# Substitutions in a nanobody directed at a DUF2007 protein

The target was a DUF2007 domain-containing protein from Clostridia.

Target sequence: MEWVKLASVRNDLEADLLGGLLDGEGIPVQKKYPRAGQYLKVFLGPVVEVEVWVPVARKEEARRVLEVFLDANPS

Starting nanobody, numbered sequentially: EVQLVESGGGLVQPGGSLRLSCAASGYTLLDITLGWYRQAPGKGREFVAAIDYDGSANYADSVKGRFTISRDNSKNTVYLQMNSLRAEDTAVYYCAAALYEDDPPRYWGQGTQVTVSS

All structures and binding outcomes described here were predicted computationally rather than measured.

## 1. Y27R+Y53R

Our model suggested that Y27R+Y53R enhanced target recognition over the starting nanobody, which had no reliable pose. In CDR1, Arg27 formed a salt bridge with target Glu14 and contacted Phe69 and Leu70. In CDR2, Arg53 paired with target Glu49 despite nearby Arg35. Charge complementarity plausibly helped, and this variant became the template for subsequent substitutions.

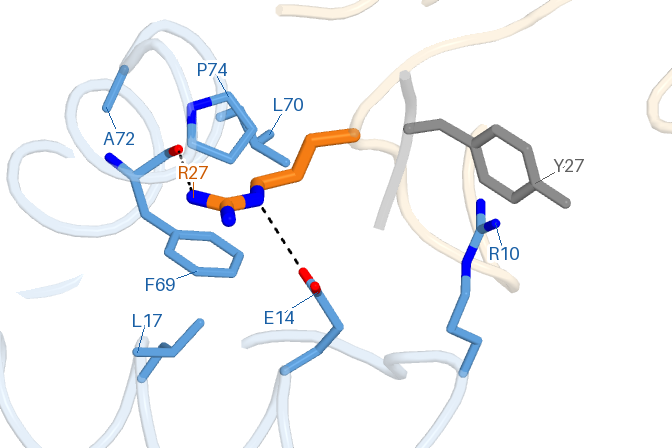
Y27R, with the old side chain gray, the new one orange and target residues, including Glu14, Phe69 and Leu70, blue. The close-ups each come from a single predicted structure, whose polar contacts are dashed; a bond that most other predictions lack is treated as absent in the text.

## 2. Y100W

The predicted interface for Y100W was about as good as that of the template, which was retained. This CDR3 residue still packed against target Arg63, but lost its Leu66 contact and hydrogen bonds to Glu67 and the Arg63 backbone, suggesting that these were dispensable here.

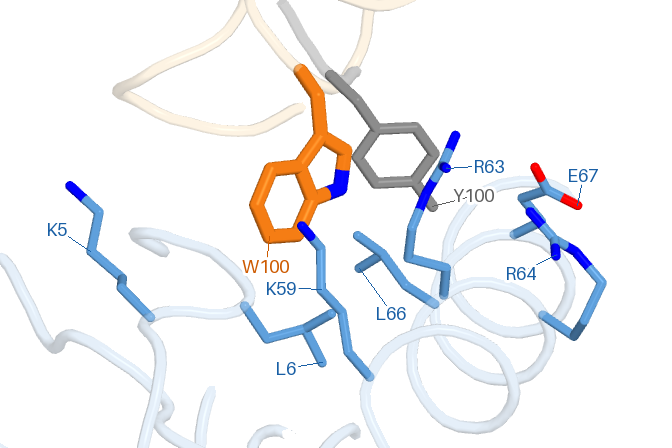
Y100W beside target Arg63, Leu66 and Glu67.

## 3. Y100S+R106H+Y107M

The Y100S+R106H+Y107M variant was predicted to associate far less readily than the template. No reliable pose remained. In CDR3, Tyr100 had packed against target Arg63 and Leu66, Arg106 had paired with Glu67 and Asp71, and Tyr107 had hydrogen-bonded to Asp71. Their contributions could not be separated.

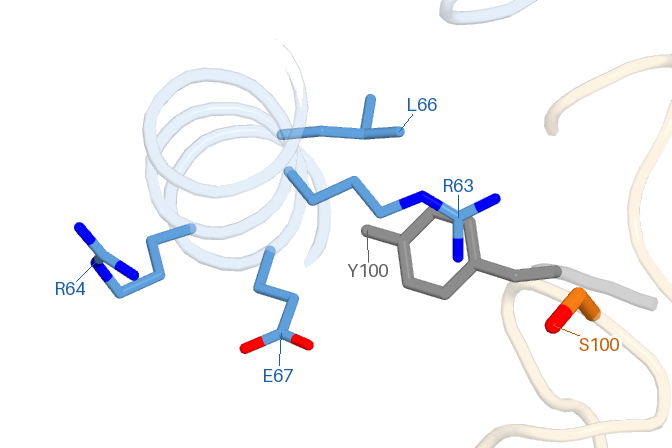
Y100S near target Arg63, Leu66 and Glu67.

## 4. R27Y+L99W

The R27Y+L99W variant was expected to bind far less tightly than the template, and could not be placed confidently. Tyr27 removed the charge facing target Glu14, while Trp99 in CDR3 may have been too bulky where leucine had met target Leu70.

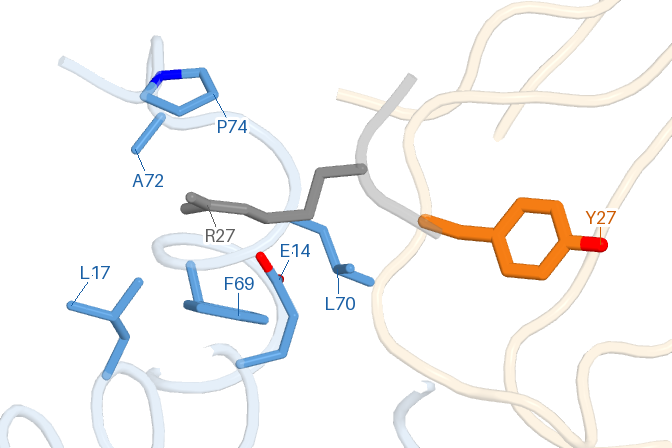
R27Y laid onto the template's pose, near target Glu14, Phe69 and Leu70.

## 5. T28M

As far as predicted binding went, T28M was neutral and was not kept. This CDR1 residue traded a glancing contact with target Leu70 for one with Arg10, suggesting a peripheral role. Binder Glu1 lost its backbone hydrogen bond to target Leu70 without evident cost.

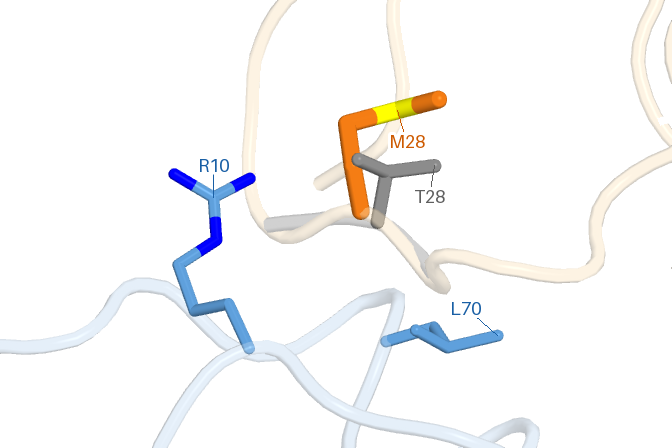
T28M near target Arg10 and Leu70.

## 6. L29I

Our model suggested that L29I enhanced recognition, and it entered the template. Both side chains at this CDR1 position packed against target Ala7, Leu66 and Leu70, while binder Tyr100 lost its contact with Leu66. The contacts did not explain the gain; isoleucine's β-branching may have steadied the loop.

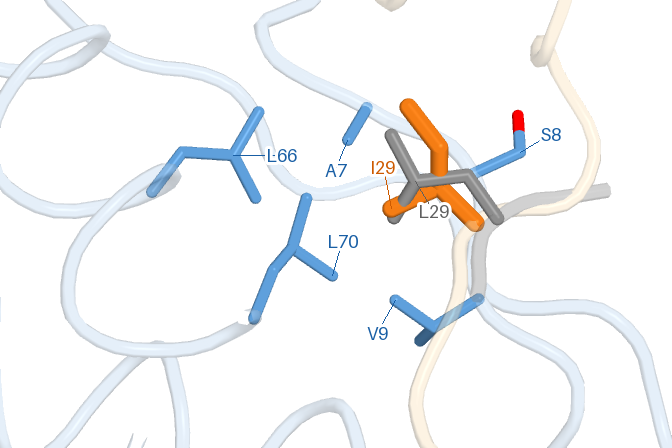
L29I beside target Ala7, Leu66 and Leu70.

## 7. R27T+T28Y

The modelled interface for R27T+T28Y was worse than the template's. Both new residues hydrogen-bonded to target Arg10 through their backbones, and Tyr28 lay against target Glu14, Phe69 and Asn73. These additions apparently failed to offset losing Arg27's salt bridge and packing.

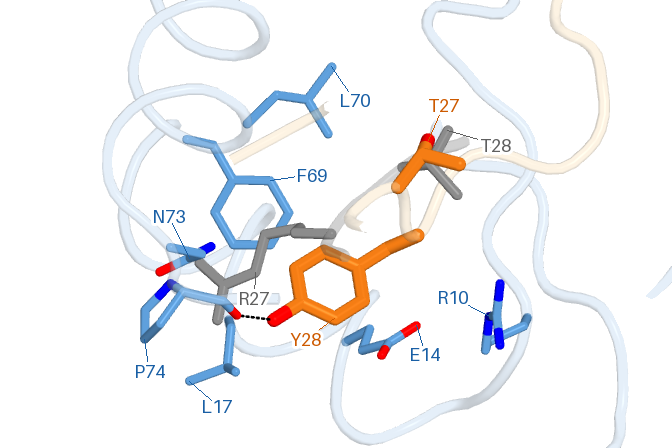
R27T+T28Y with target Arg10, Glu14, Phe69 and Asn73.

## 8. Y107D

The Y107D variant was predicted to associate far less readily than the template and had no dependable pose. Tyr107 had hydrogen-bonded to target Asp71. The shorter aspartate probably forfeited that bond and brought negative charge toward an acidic surface.

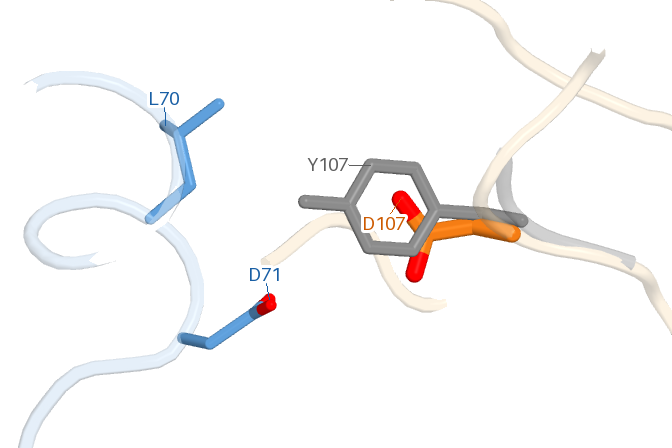
Y107D laid onto the template's pose, near target Leu70 and Asp71.

## 9. T28M

With Ile29 now present, the T28M variant was expected to bind about as tightly as the template, which stayed unchanged. Methionine, like threonine, only grazed target Arg10 and Leu70, so its longer side chain apparently added little.

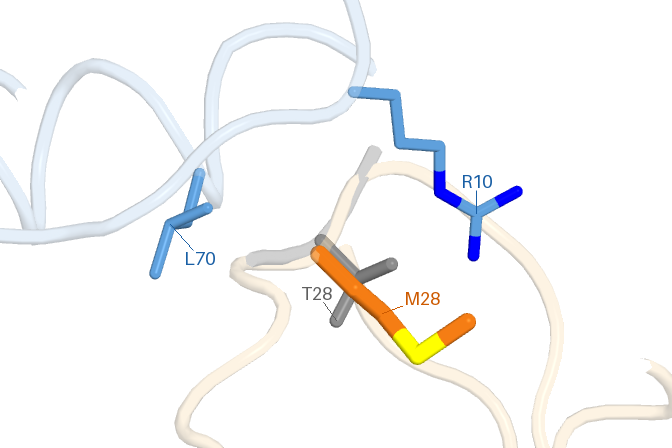
T28M beside target Arg10 and Leu70.

## 10. T28Y+L30K

For predicted binding, T28Y+L30K was strongly detrimental, leaving no reliable pose. Leu30 in CDR1 had shared a backbone hydrogen bond with target Ser8 and packed against Ser8, Val9, Arg10 and Glu49. Since Tyr28 had permitted a pose in variant 7, placing a charged lysine beside target Arg10 was the likelier cause.

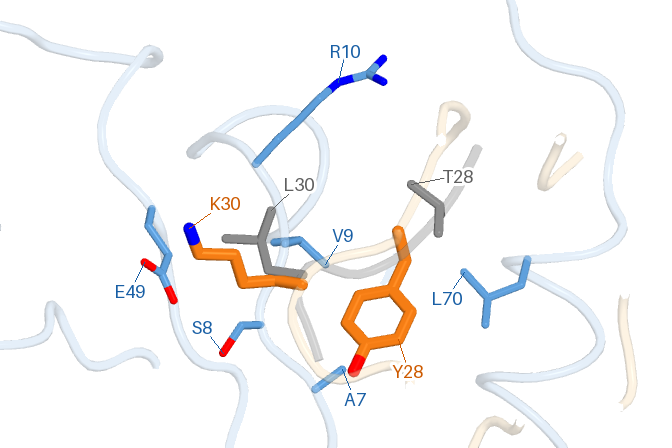
T28Y+L30K near target Ser8, Val9, Arg10 and Glu49.

## 11. T28M+Y100W+E101S

Our model suggested that T28M+Y100W+E101S did not appreciably affect recognition, so the template stood. Trp100 packed against target Arg63, Leu66 and Glu67, and binder Asp102 gained a salt bridge with Arg63, perhaps balancing the loss of Tyr100's hydrogen bonds. Met28 remained peripheral, and CDR3 position 101 made no lasting contact before or after.

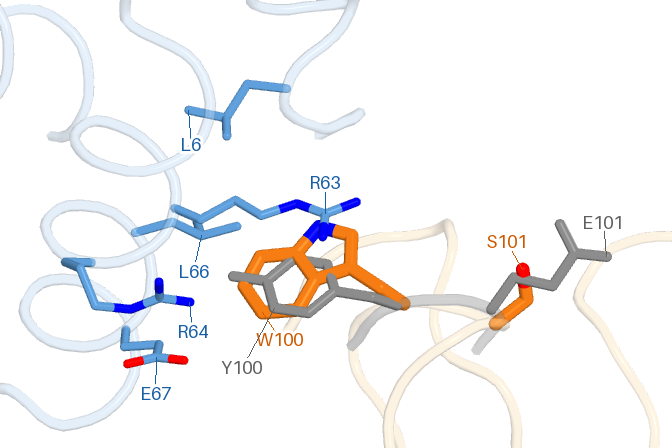
Y100W+E101S with target Arg63, Leu66 and Glu67.

## 12. R27Y+I29Y

The computed interface for R27Y+I29Y was worse than the template's. Tyr29 preserved packing against target Ala7, Leu66 and Leu70, whereas Tyr27 exchanged arginine's contacts, including the target Glu14 salt bridge, for a backbone hydrogen bond to Arg10. Losing Arg27 was again a plausible cause, though not isolated.

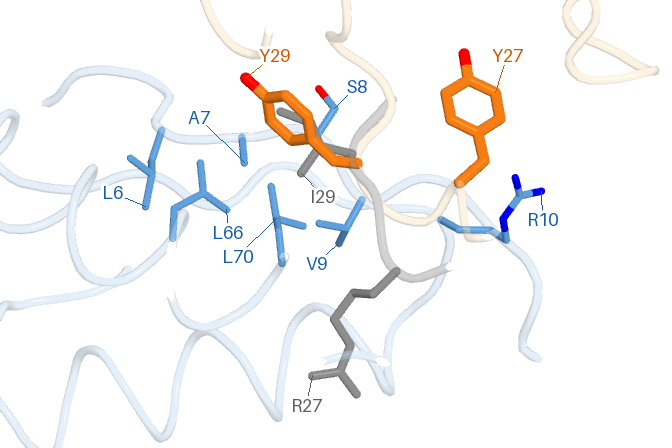
R27Y+I29Y near target Ala7, Arg10, Leu66 and Leu70.

## 13. T28M+D103S

The T28M+D103S variant was predicted to associate more readily than the template and replaced it. Met28 only brushed target Leu70. In CDR3, Ser103 grazed target Arg63, where aspartate had made no steady contact, and Asp102 gained a salt bridge with Arg63. T28M alone had been neutral, implicating D103S or the combination. The bridge was an incomplete explanation, having also appeared in variant 11.

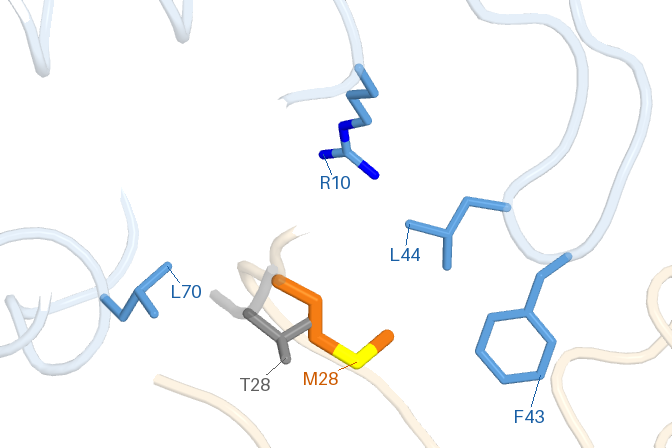
T28M with target Arg10, Phe43, Leu44 and Leu70.

## 14. M28L+D31L+D102E

The M28L+D31L+D102E variant was expected to bind far less tightly than the template, and its placement became uncertain. Asp31 in CDR1 had paired with target Lys5 and hydrogen-bonded to the Ser8 backbone, which a leucine side chain cannot do. Lengthening Asp102 may also have disturbed its bridge to target Arg63, whereas Met28 had made little contact.

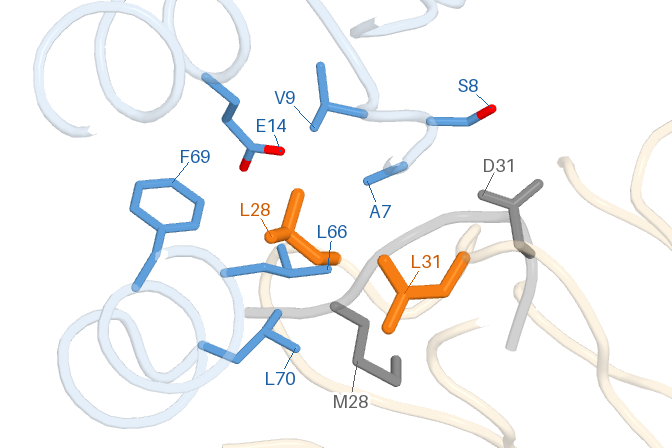
M28L+D31L near target Ser8, Val9, Glu14 and Leu70.

## 15. L30I+L99F

As far as modelled binding went, L30I+L99F was strongly detrimental. Ile30 kept leucine's partners, Phe99 still met target Leu70, and only binder Tyr100's hydrogen bond to target Glu67 disappeared. The contacts did not explain so large a drop, which may have reflected a poorer shape fit.

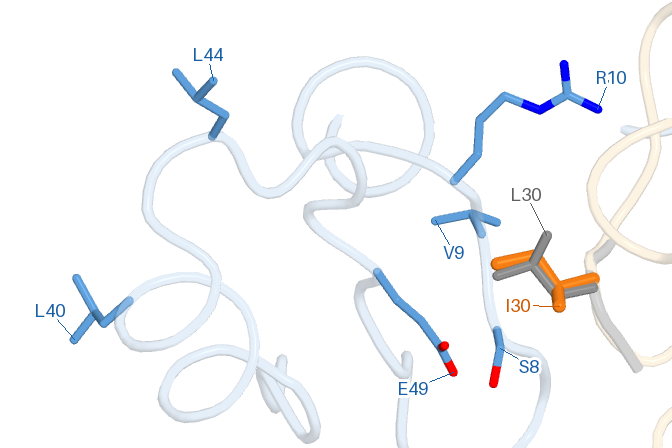
L30I beside target Ser8, Val9, Arg10 and Glu49.

## 16. L99N+Y100R+S103T

Our model suggested that L99N+Y100R+S103T severely hindered recognition, with no credible pose remaining. Asn99 put a polar group where leucine had met target Leu70, and Arg100 replaced an aromatic ring with positive charge beside target Arg63. Either seemed likelier to matter than the conservative change at peripheral Ser103.

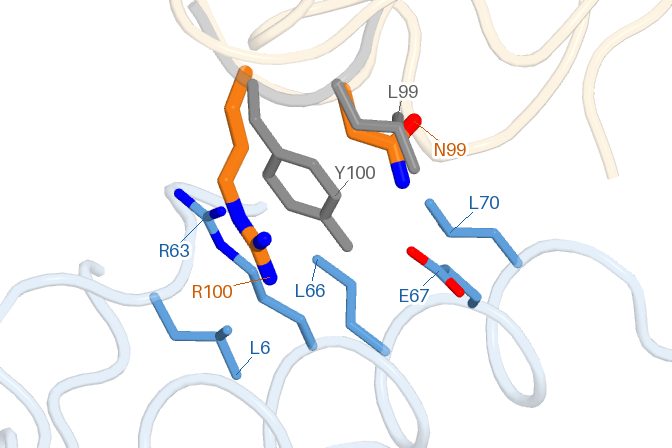
L99N+Y100R laid onto the template's pose, near target Arg63, Leu66 and Leu70.

## 17. G26Y+S56G+Y100W

The predicted interface for G26Y+S56G+Y100W was better than the template's, and all three substitutions were adopted. Trp100 gave up tyrosine's hydrogen bonds for one to the target Leu6 backbone and packed against Leu6, Arg63 and Glu67. Positions 26 (CDR1) and 56 (CDR2) made no persistent contact, yet CDR1 shifted partners. Met28 engaged target Val9 and the Arg10 backbone, while Arg27 traded its contacts with target Leu70 and the Phe69 backbone for Ser75. Since Y100W had earlier been neutral, the gain may have depended on the combination.

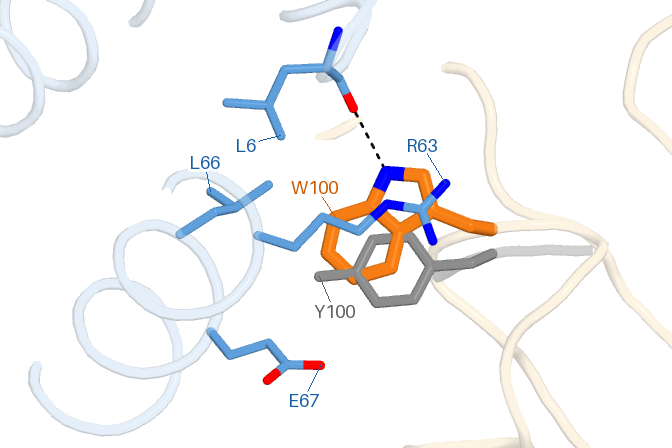
Y100W with target Leu6, Arg63, Leu66 and Glu67.

## 18. I29L+D102S

The I29L+D102S variant was predicted to associate far less readily than the template. Leu29 still packed against target Leu66, but Ser102 lost the salt bridge with target Arg63. Both that loss and the reversal of the favorable L29I substitution probably contributed.

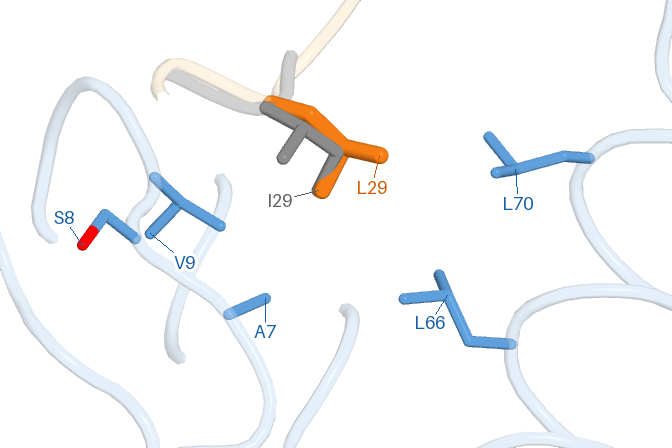
I29L beside target Ala7, Leu66 and Leu70.

## Final design and target preferences

Variant 17 was the best overall and was predicted to bind far better than the starting nanobody, with a confidently modelled interface. It carried G26Y+Y27R+T28M+L29I+Y53R+S56G+Y100W+D103S.

Final sequence: EVQLVESGGGLVQPGGSLRLSCAASYRMILDITLGWYRQAPGKGREFVAAIDRDGGANYADSVKGRFTISRDNSKNTVYLQMNSLRAEDTAVYYCAAALWEDSPPRYWGQGTQVTVSS

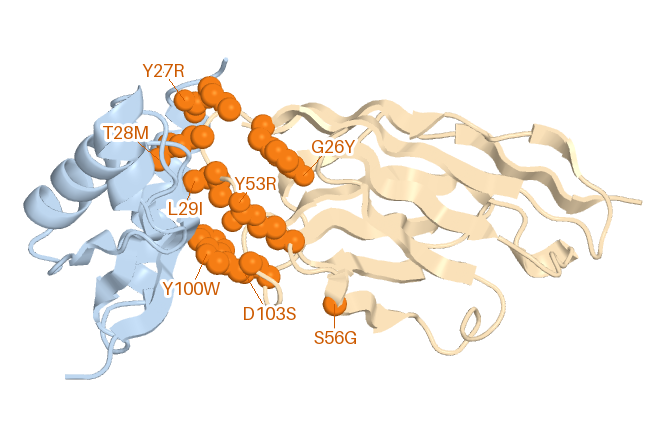
The final complex, with the target pale blue, the binder pale orange and side chains differing from the start as orange spheres.

The predictions favored a hydrophobic CDR1 stretch of Met28, Ile29 and Leu30, held by backbone hydrogen bonds to target Ser8 and Arg10. In CDR3, they favored Leu99 against target Leu70 and an aromatic residue at position 100 against Arg63. Complementary charges surrounded this core: binder Asp31, Arg53 and Asp102 met target Lys5, Glu49 and Arg63, respectively, and binder Arg106 met Glu67 and Asp71.

The predictions disfavored aspartate in place of binder Tyr107, near target Asp71. Combined substitutions also argued, less directly, against replacing the binder's Arg27, altering Leu30 or Leu99 even to other hydrophobic residues, or removing its salt-bridging charges.